# Fitting a minibinder to a Jiangella N-acetyltransferase

A loop tyrosine stands out at this site on an N-acetyltransferase from Jiangella, offering a broad ring for a binder to lean on. Our 94-residue minibinder meets the site with its third and fourth helices and its C-terminal tail.

Target sequence: MLATTGGYEVDDDQSRLDIDVIADFLSTAYWSAHRPRETIERAIARSMGVGLYGADGAQVGFARVVTDATTFAYLADVFVVPEHRGHGLARVLVRAVLQHPELAGVERWMLATADAHGVYEPLGFAAIDDPDRFMIRGATREAIS

Starting binder: SKRKKEQLELVLSIIEAVKKLLEAGGTQKLKELHDKLAALAEKGGTYLQYAEQANKIFLEATKNYDKYTPEMKKYAEWAMKIWVSLVLRFPADI

Computed backbone of the complex, before any changes:
């Protein structure tokens, strides 16, 4: 148990993760809908997954950390299901992730967001001040004939 | 900007691929989604607007994919490959 607030729980117990809830959401989200379910499951198995749970014990949110737990962590696939949004839960979830005892030594956290800067800036994230220092390799750029 | 130009080029390619899909036998729903993305591209949208609207097209095509003719599958797969390129080139994982 990482955190509790207002009847919600944040918990990193892997056996508690509801893969159907996670895959159902990520299969429709614009950044992840291209991933088959088996890819989502493999990614979770190779990451630290953290669940957000409502008062009835149902999973209502998720966060995924790709990390060596020591030098670097990448925050991905953060969501709260629509019915539970508007209560500051994404911030609660991510704060609990950042404060995770096993991640206390992580020197650098990164994420990529199109529009949620207001969630992450209060938690200490900032836009990269020199983005030219960061390079990306696109996975697929096939010729179109 | 260079980033915005590259995003728009990929969006225009998605629009063209979906236009071919519609000519091969698409649905009224797919046409409505295509037209909304085309309108966004014409007026100049944000990445999020493009990404969310293109995702709706992708989900609609995926839902119906098994019922498509071979010609329709060809164009749907073309559109999907461009869509994946957009998502991977301009990551937004939250």
């Amino acid at each position: 148990m990482l955190a509790t607030t207002g009847g919600y729980e944040v918990d990193d117990d892997q056996s508690r993760l509801d893969i159907d809830v996670i895959a159902d959401f990520l299969s429709t989200a614009y950044w992840s809908a291209h991933r088959p379910r088996e890819t989502i499951e493999r990614a979770i198995a190779r990451s630290m997954g953290v669940g957000l749970y409502g008062a009835d014990g149902a999973q209502v949110g998720f966060a995924r950390v790709v990390t060596d737990a020591t030098t670097f962590a990448y925050l991905a696939d953060v969501f709260v299901v629509p019915e539970h949004r508007g209560h500051g839960l994404a911030r609660v979830l991510v704060r609990a992730v950042l404060q995770h005892p096993e991640l206390a030594g992580v020197e650098r956290w990164m994420l990529a967001t199109a529009d949620a800067h207001g969630v992450y800036e209060p938690l200490g994230f900032a836009a990269i001040d020199d983005p030219d220092r960061f390079m990306i390799r696109g996975a697929t750029r096939e010729a179109i004939s | 900007s260079k980033r915005k130009k590259e995003q728009l080029e990929l969006v225009l390619s998605i629009i063209e691929a979906v236009k071919k899909l519609l000519e091969a036998g698409g649905t009224q729903k797919l046409k409505e989604l295509h037209d909304k993305l085309a309108a966004l591209a014409e007026k100049g949208g944000t990445y999020l607007q493009y990404a969310e609207q293109a995702n709706k097209i992708f989900l609609e095509a995926t839902k119906n994919y098994d019922k498509y003719t071979p010609e329709m599958k060809k164009y749907a797969e073309w559109a999907m490959k461009i869509w994946v390129s957009l998502v991977l080139r301009f990551p937004a994982d939250i």

All structures and binding effects here are computed with a model, not measured. Each design is compared with the parent, the best design so far, and its changes carry forward only if it does better. Residues belong to the binder unless labelled as the target's.

## 1. A92Y + I94V

In the tail, A92 touches target Y30, T113 and A114, while I94 nestles among target L75, V78, L111 and Y120. Does A92Y + I94V raise, lower or preserve binding?

Prediction: Lowers it. No reliable pose emerges. Tyrosine may crowd position 92, or valine may underfill the hydrophobic pocket.

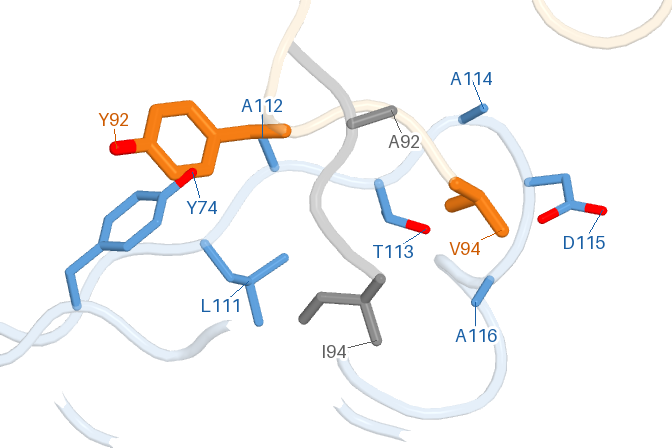
A92Y + I94V on the parent's pose near target L111, T113 and A114, with old side chains gray, new ones orange and target residues blue. The close-ups each come from a single predicted structure, whose polar contacts are dashed; the text follows the consensus of the predictions, so the two can differ.

## 2. E52D + I94V

E52, in helix 3, rests against target Y30, and I94 occupies the pocket. Weaker or stronger with E52D + I94V?

Prediction: Weaker. The binder's placement is uncertain. Both side chains lose a carbon and may fall short of their partners.

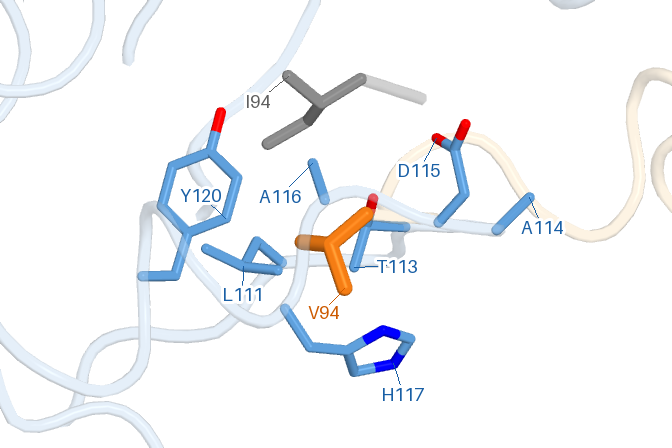
I94V on the parent's pose, near target L111 and Y120.

## 3. W78K + A92P

W78, in helix 4, contacts target I144, and A92 adjoins target Y30. Is W78K + A92P worth synthesizing for tighter binding?

Prediction: No, it probably binds worse. Without a dependable pose, we can only suspect lost ring packing or a tail constrained by proline.

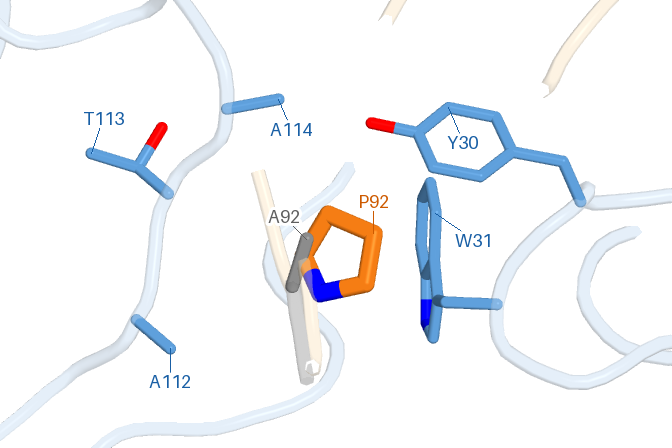
A92P beside target Y30, T113 and A114.

## 4. V87I + R89M

On helix 4, V87 meets target W31 and R89 grazes target I136. Is V87I + R89M a downgrade?

Prediction: Yes, a downgrade. The model cannot place this design confidently, so no contacts explain the loss.

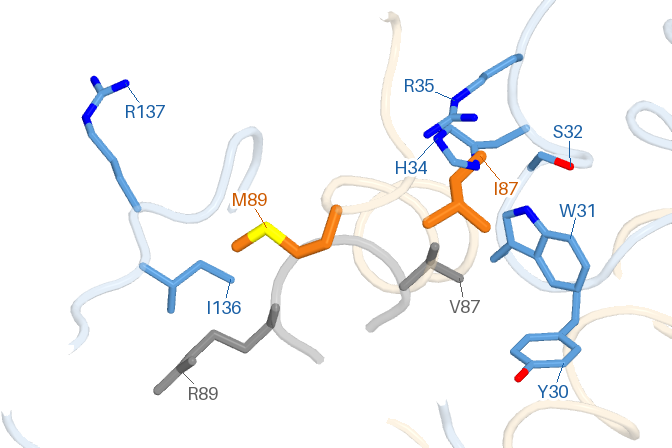
V87I + R89M on the parent's pose, near target W31 and I136.

## 5. E52I + I94V

E52 borders target Y30, and I94 reaches target L111 and Y120. Does binding rise, fall or hold with E52I + I94V?

Prediction: It falls. The pose is unresolved. Every design with I94V fares worse, suggesting that the pocket prefers isoleucine, though that change is never tested alone.

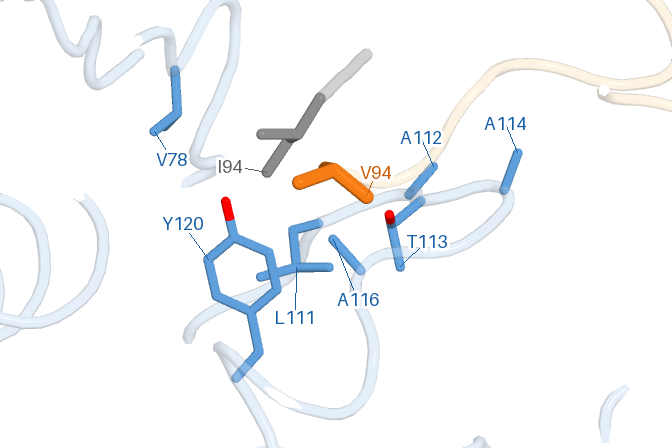
I94V on the parent's pose, among target V78, L111 and Y120.

## 6. L48Y

L48, in helix 3, lies against target Y30, A114 and D115. Is the binder weaker or stronger with L48Y?

Prediction: Weaker. No convincing complex forms in the model. A rigid ring may suit this spot less well than leucine does.

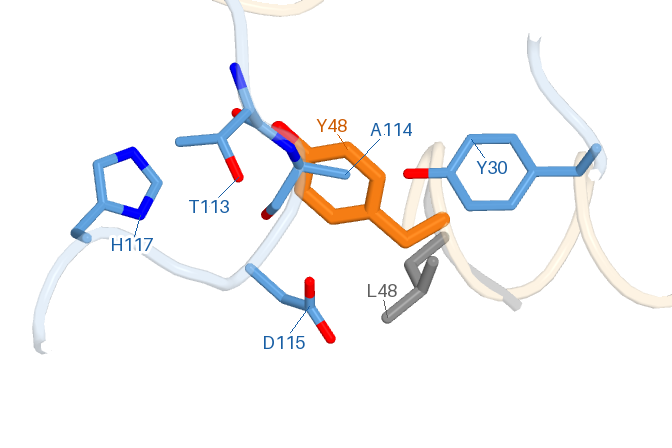
L48Y on the parent's pose, beside target Y30, A114 and D115.

## 7. W78I + S85Y

W78 leans on target I144, while S85, further along helix 4, only brushes target T140 and R141. Is W78I + S85Y worth making for tighter binding?

Prediction: Yes, likely worth it. Y85 spreads across target A139, T140, R141 and I144, while I78 makes no lasting contact. The new packing plausibly outweighs the loss of Y47's contact with target A114 and K81's salt bridge to target E142. Both changes carry forward.

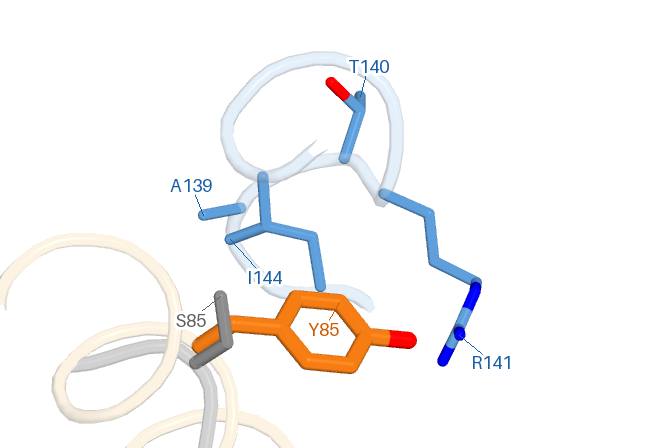
S85Y beside target A139, T140, R141 and I144.

## 8. A92I + D93R

A92 sits against target Y30. Its neighbour D93 forms a salt bridge with target R35 and hydrogen bonds with target W31, Y74, D77 and A112. Is A92I + D93R a step down from the parent?

Prediction: Yes, a large one. No trustworthy pose remains. Reversing the charge near target R35 could be costly, as could the added bulk at either position.

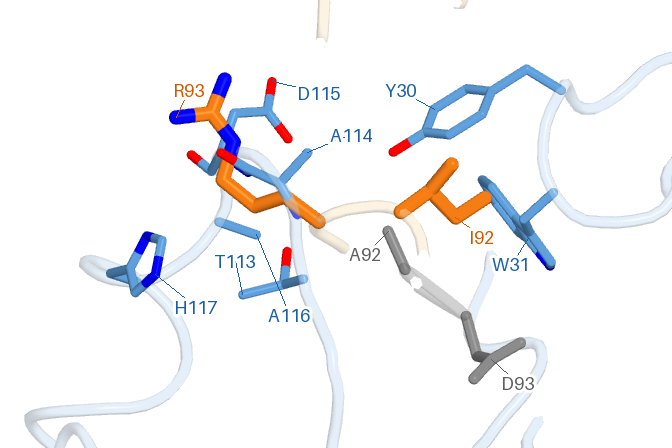
A92I + D93R on the parent's pose, near target Y30, W31 and T113.

## 9. I82V + Y85N

I82, in helix 4, shares target I144 with Y85, which also covers target A139 through R141. Does I82V + Y85N raise, lower or preserve binding?

Prediction: Lowers it. The arrangement is uncertain, but two smaller side chains probably leave this patch poorly covered.

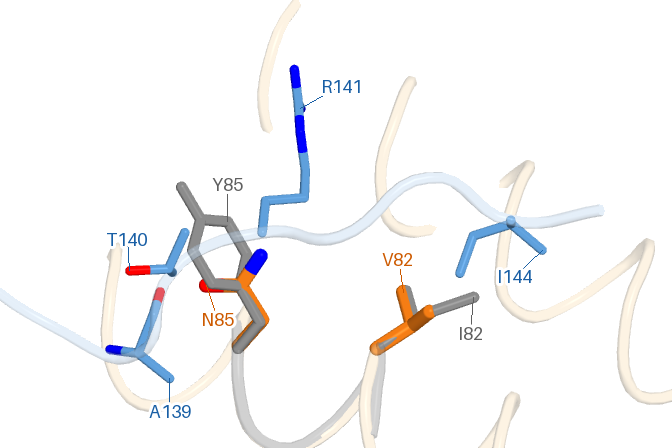
I82V + Y85N near target A139, R141 and I144.

## 10. F58D

F58, in helix 3, presses against target A33 and H34. Weaker or stronger with F58D?

Prediction: Much weaker. The model settles on no clear pose. A short, charged aspartate likely cannot replace the ring's packing and is costly to shield from water.

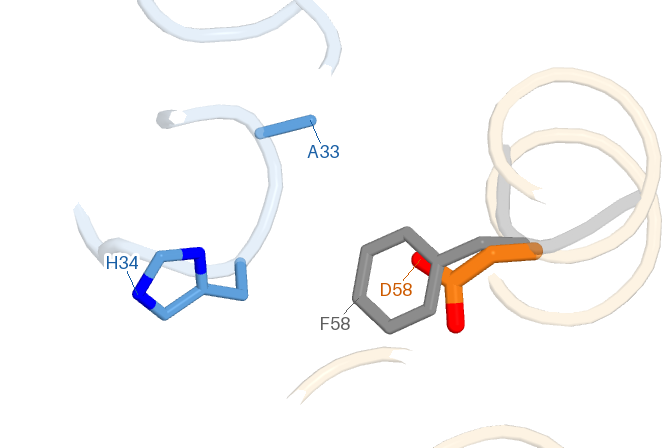
F58D on the parent's pose, beside target A33 and H34.

## 11. L48R + Y85E

L48 touches target Y30, A114 and D115, and Y85 covers the patch around target R141. Is L48R + Y85E worth synthesizing for tighter binding?

Prediction: Probably not; binding looks unchanged. R48 keeps target Y30 and gains a salt bridge to target D115, while E85 merely skims target T140 and R141. Y47 and P91 also pick up contacts, so gains may offset losses. The parent stays.

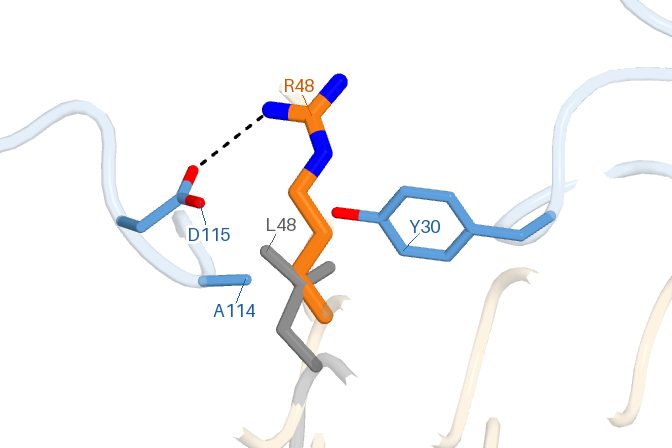
L48R beside target Y30, A114 and D115.

## 12. T62K

T62, in helix 3, has no consistent contact with the target. Should T62K count as a downgrade?

Prediction: No, an upgrade. K62 hydrogen-bonds to the backbone of target A33, probably because lysine spans a gap that threonine cannot. This design becomes the parent.

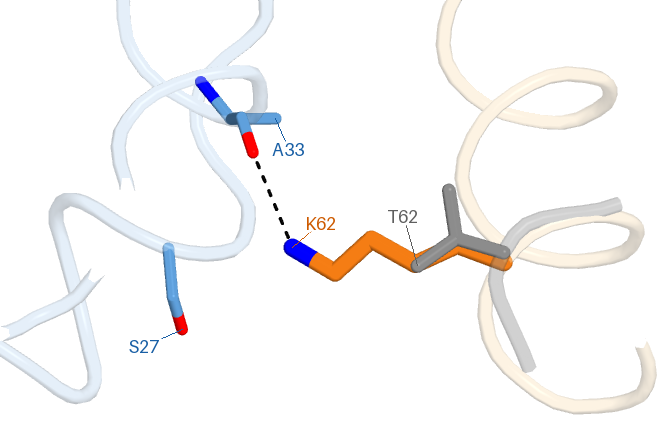
T62K near target S27 and A33.

## 13. S13M + W83F

S13, in helix 1, has no stable target contact, while W83, in helix 4, meets target Y30. Does binding rise, fall or hold with S13M + W83F?

Prediction: It rises. F83 retains target Y30, and M13 lightly touches target R141 and I144. V87 loses target W31, while D93 swaps its hydrogen bond to that residue for packing and loses target A76. These mixed shifts do not clearly explain the gain. Both changes are kept.

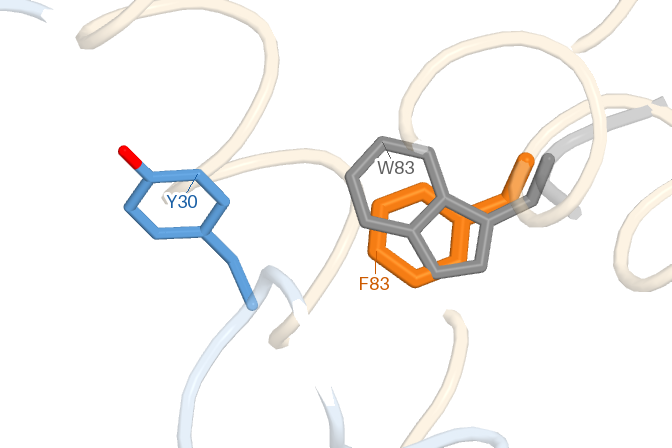
W83F beside target Y30.

## 14. L48W + F58S

L48 contacts target Y30, A114 and D115, and F58 covers target A33 and H34. Weaker or stronger with L48W + F58S?

Prediction: Much weaker. W48 keeps its partners and adds a hydrogen bond to target D115, but S58 loses steady contact, and I94 loses its hydrogen bond to target T113. Given F58D, the missing ring is the likelier cause.

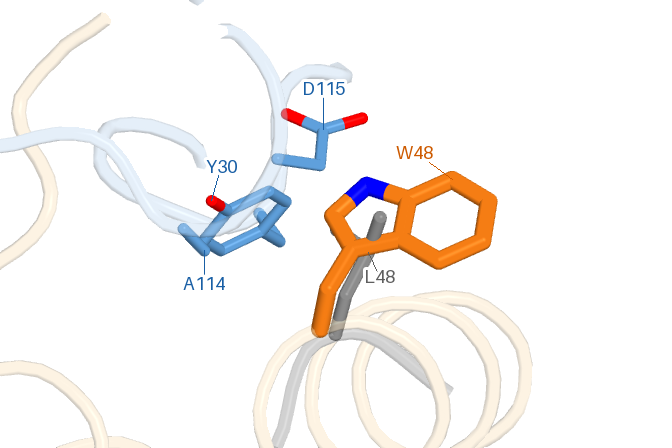
L48W beside target Y30, A114 and D115.

## 15. E9W + R89L

E9, in helix 1, forms a salt bridge with target R141, and R89 just reaches target I136. Is E9W + R89L worth making for tighter binding?

Prediction: No, it probably binds worse. W9 finds no steady partner, and L89 still only grazes target I136. The lost charge pair seems the simplest explanation.

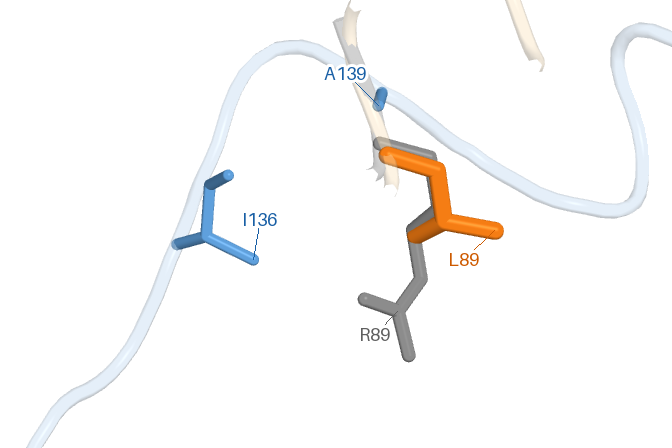
R89L near target I136 and A139.

## 16. V87F + D93F

V87 now rests on target Y30. D93 hydrogen-bonds to target Y74 and pairs backbone to backbone with target D77 and A112. Is V87F + D93F a downgrade?

Prediction: Yes, a severe one. F87 keeps target Y30, and F93 lies against target W31, Y74 and A76. However, the bonds to target Y74 and D77 vanish, as does I94's bond to target A112. Packing apparently cannot replace this polar network.

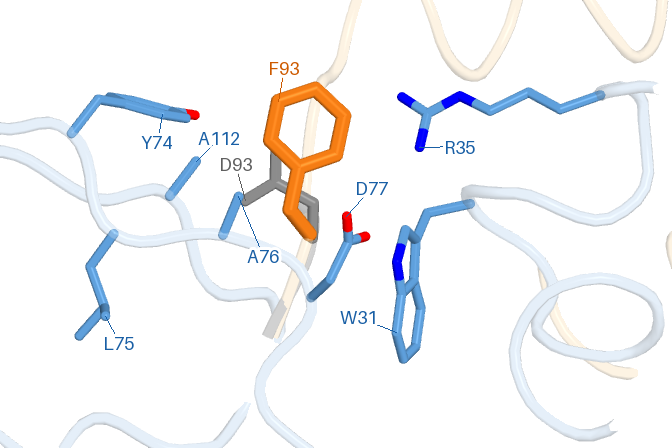
D93F among target W31, Y74, D77 and A112.

## 17. F83M + A92M

F83 and A92 both touch target Y30, and A92's backbone also hydrogen-bonds to it. Does F83M + A92M raise, lower or preserve binding?

Prediction: Lowers it. M83 loses steady contact, while M92 keeps its packing but not the hydrogen bond. Either change could loosen the hold on target Y30.

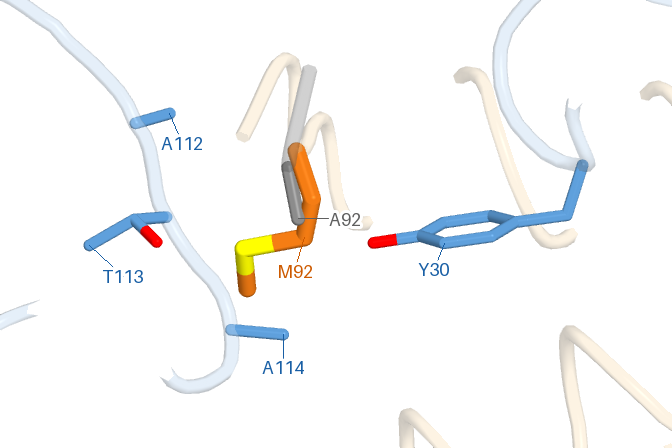
A92M beside target Y30, T113 and A114.

## 18. Y85R

Y85 lies across target A139, T140, R141 and I144. Is the binder weaker or stronger with Y85R?

Prediction: Weaker. R85 makes no lasting contact, and I82 loses target I144. This isolated change supports a role for the tyrosine ring, and target R141 may also repel arginine.

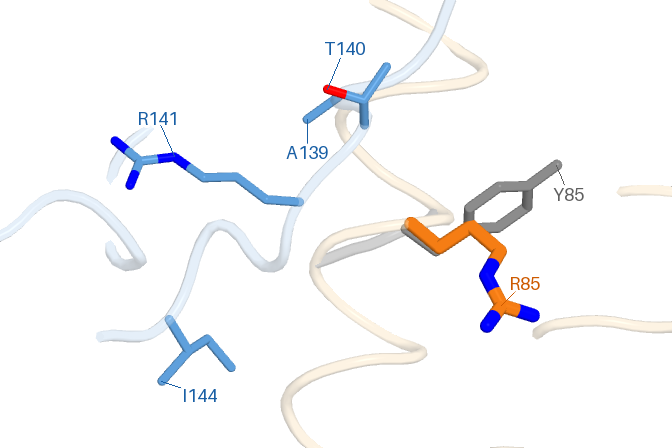
Y85R near target A139, T140, R141 and I144.

## 19. E6D + P91Q

E6, in helix 1, forms a salt bridge with target R141, and P91, in the tail, rests on target I136. Is E6D + P91Q worth synthesizing for tighter binding?

Prediction: No, it probably binds worse. D6 loses the bridge, and Q91 only brushes target A112. D93 gains a salt bridge to target R35, apparently too little to compensate.

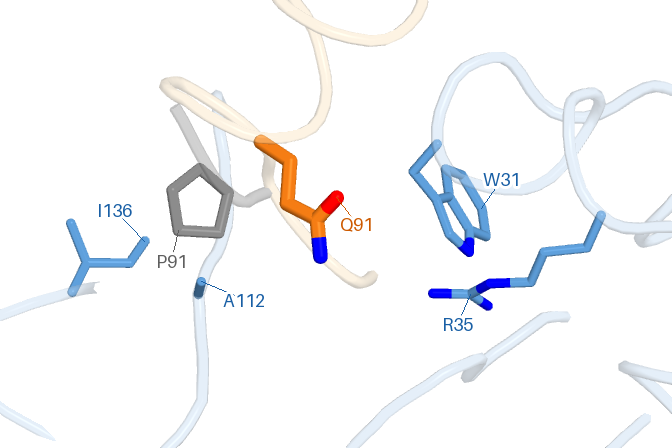
P91Q near target W31, R35, A112 and I136.

## What this target wants

Design 13 ranks highest. It carries S13M + T62K + W78I + W83F + S85Y, has a confidently modelled interface, and is predicted to bind far better than the start.

Its sequence: SKRKKEQLELVLMIIEAVKKLLEAGGTQKLKELHDKLAALAEKGGTYLQYAEQANKIFLEAKKNYDKYTPEMKKYAEIAMKIFVYLVLRFPADI

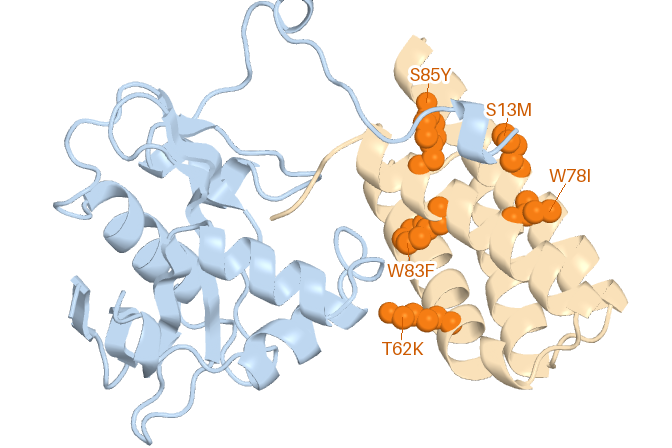
The whole final complex, with the target pale blue, the binder pale orange and side chains that differ from the start as orange spheres.

The predictions favor surrounding target Y30 with L48, A51, E52, N55, F83, V87 and A92. In the tail, they favor a small residue at 92, a hydrogen-bonding aspartate at 93 and a pocket-filling isoleucine at 94, although that evidence comes entirely from paired changes.

Single changes give the clearest support for an aromatic ring at 58 against target A33 and H34, a tyrosine at 85 over target A139 through R141 and I144, and a lysine at 62 reaching the backbone of target A33. Glutamates at 6 and 9 appear useful opposite target R141.

The predictions argue against removing those rings, shortening the side chain at 94, enlarging 92 or 93, or placing tyrosine at 48. They favor adding contacts along the helices while preserving the tail's backbone pairing with the target.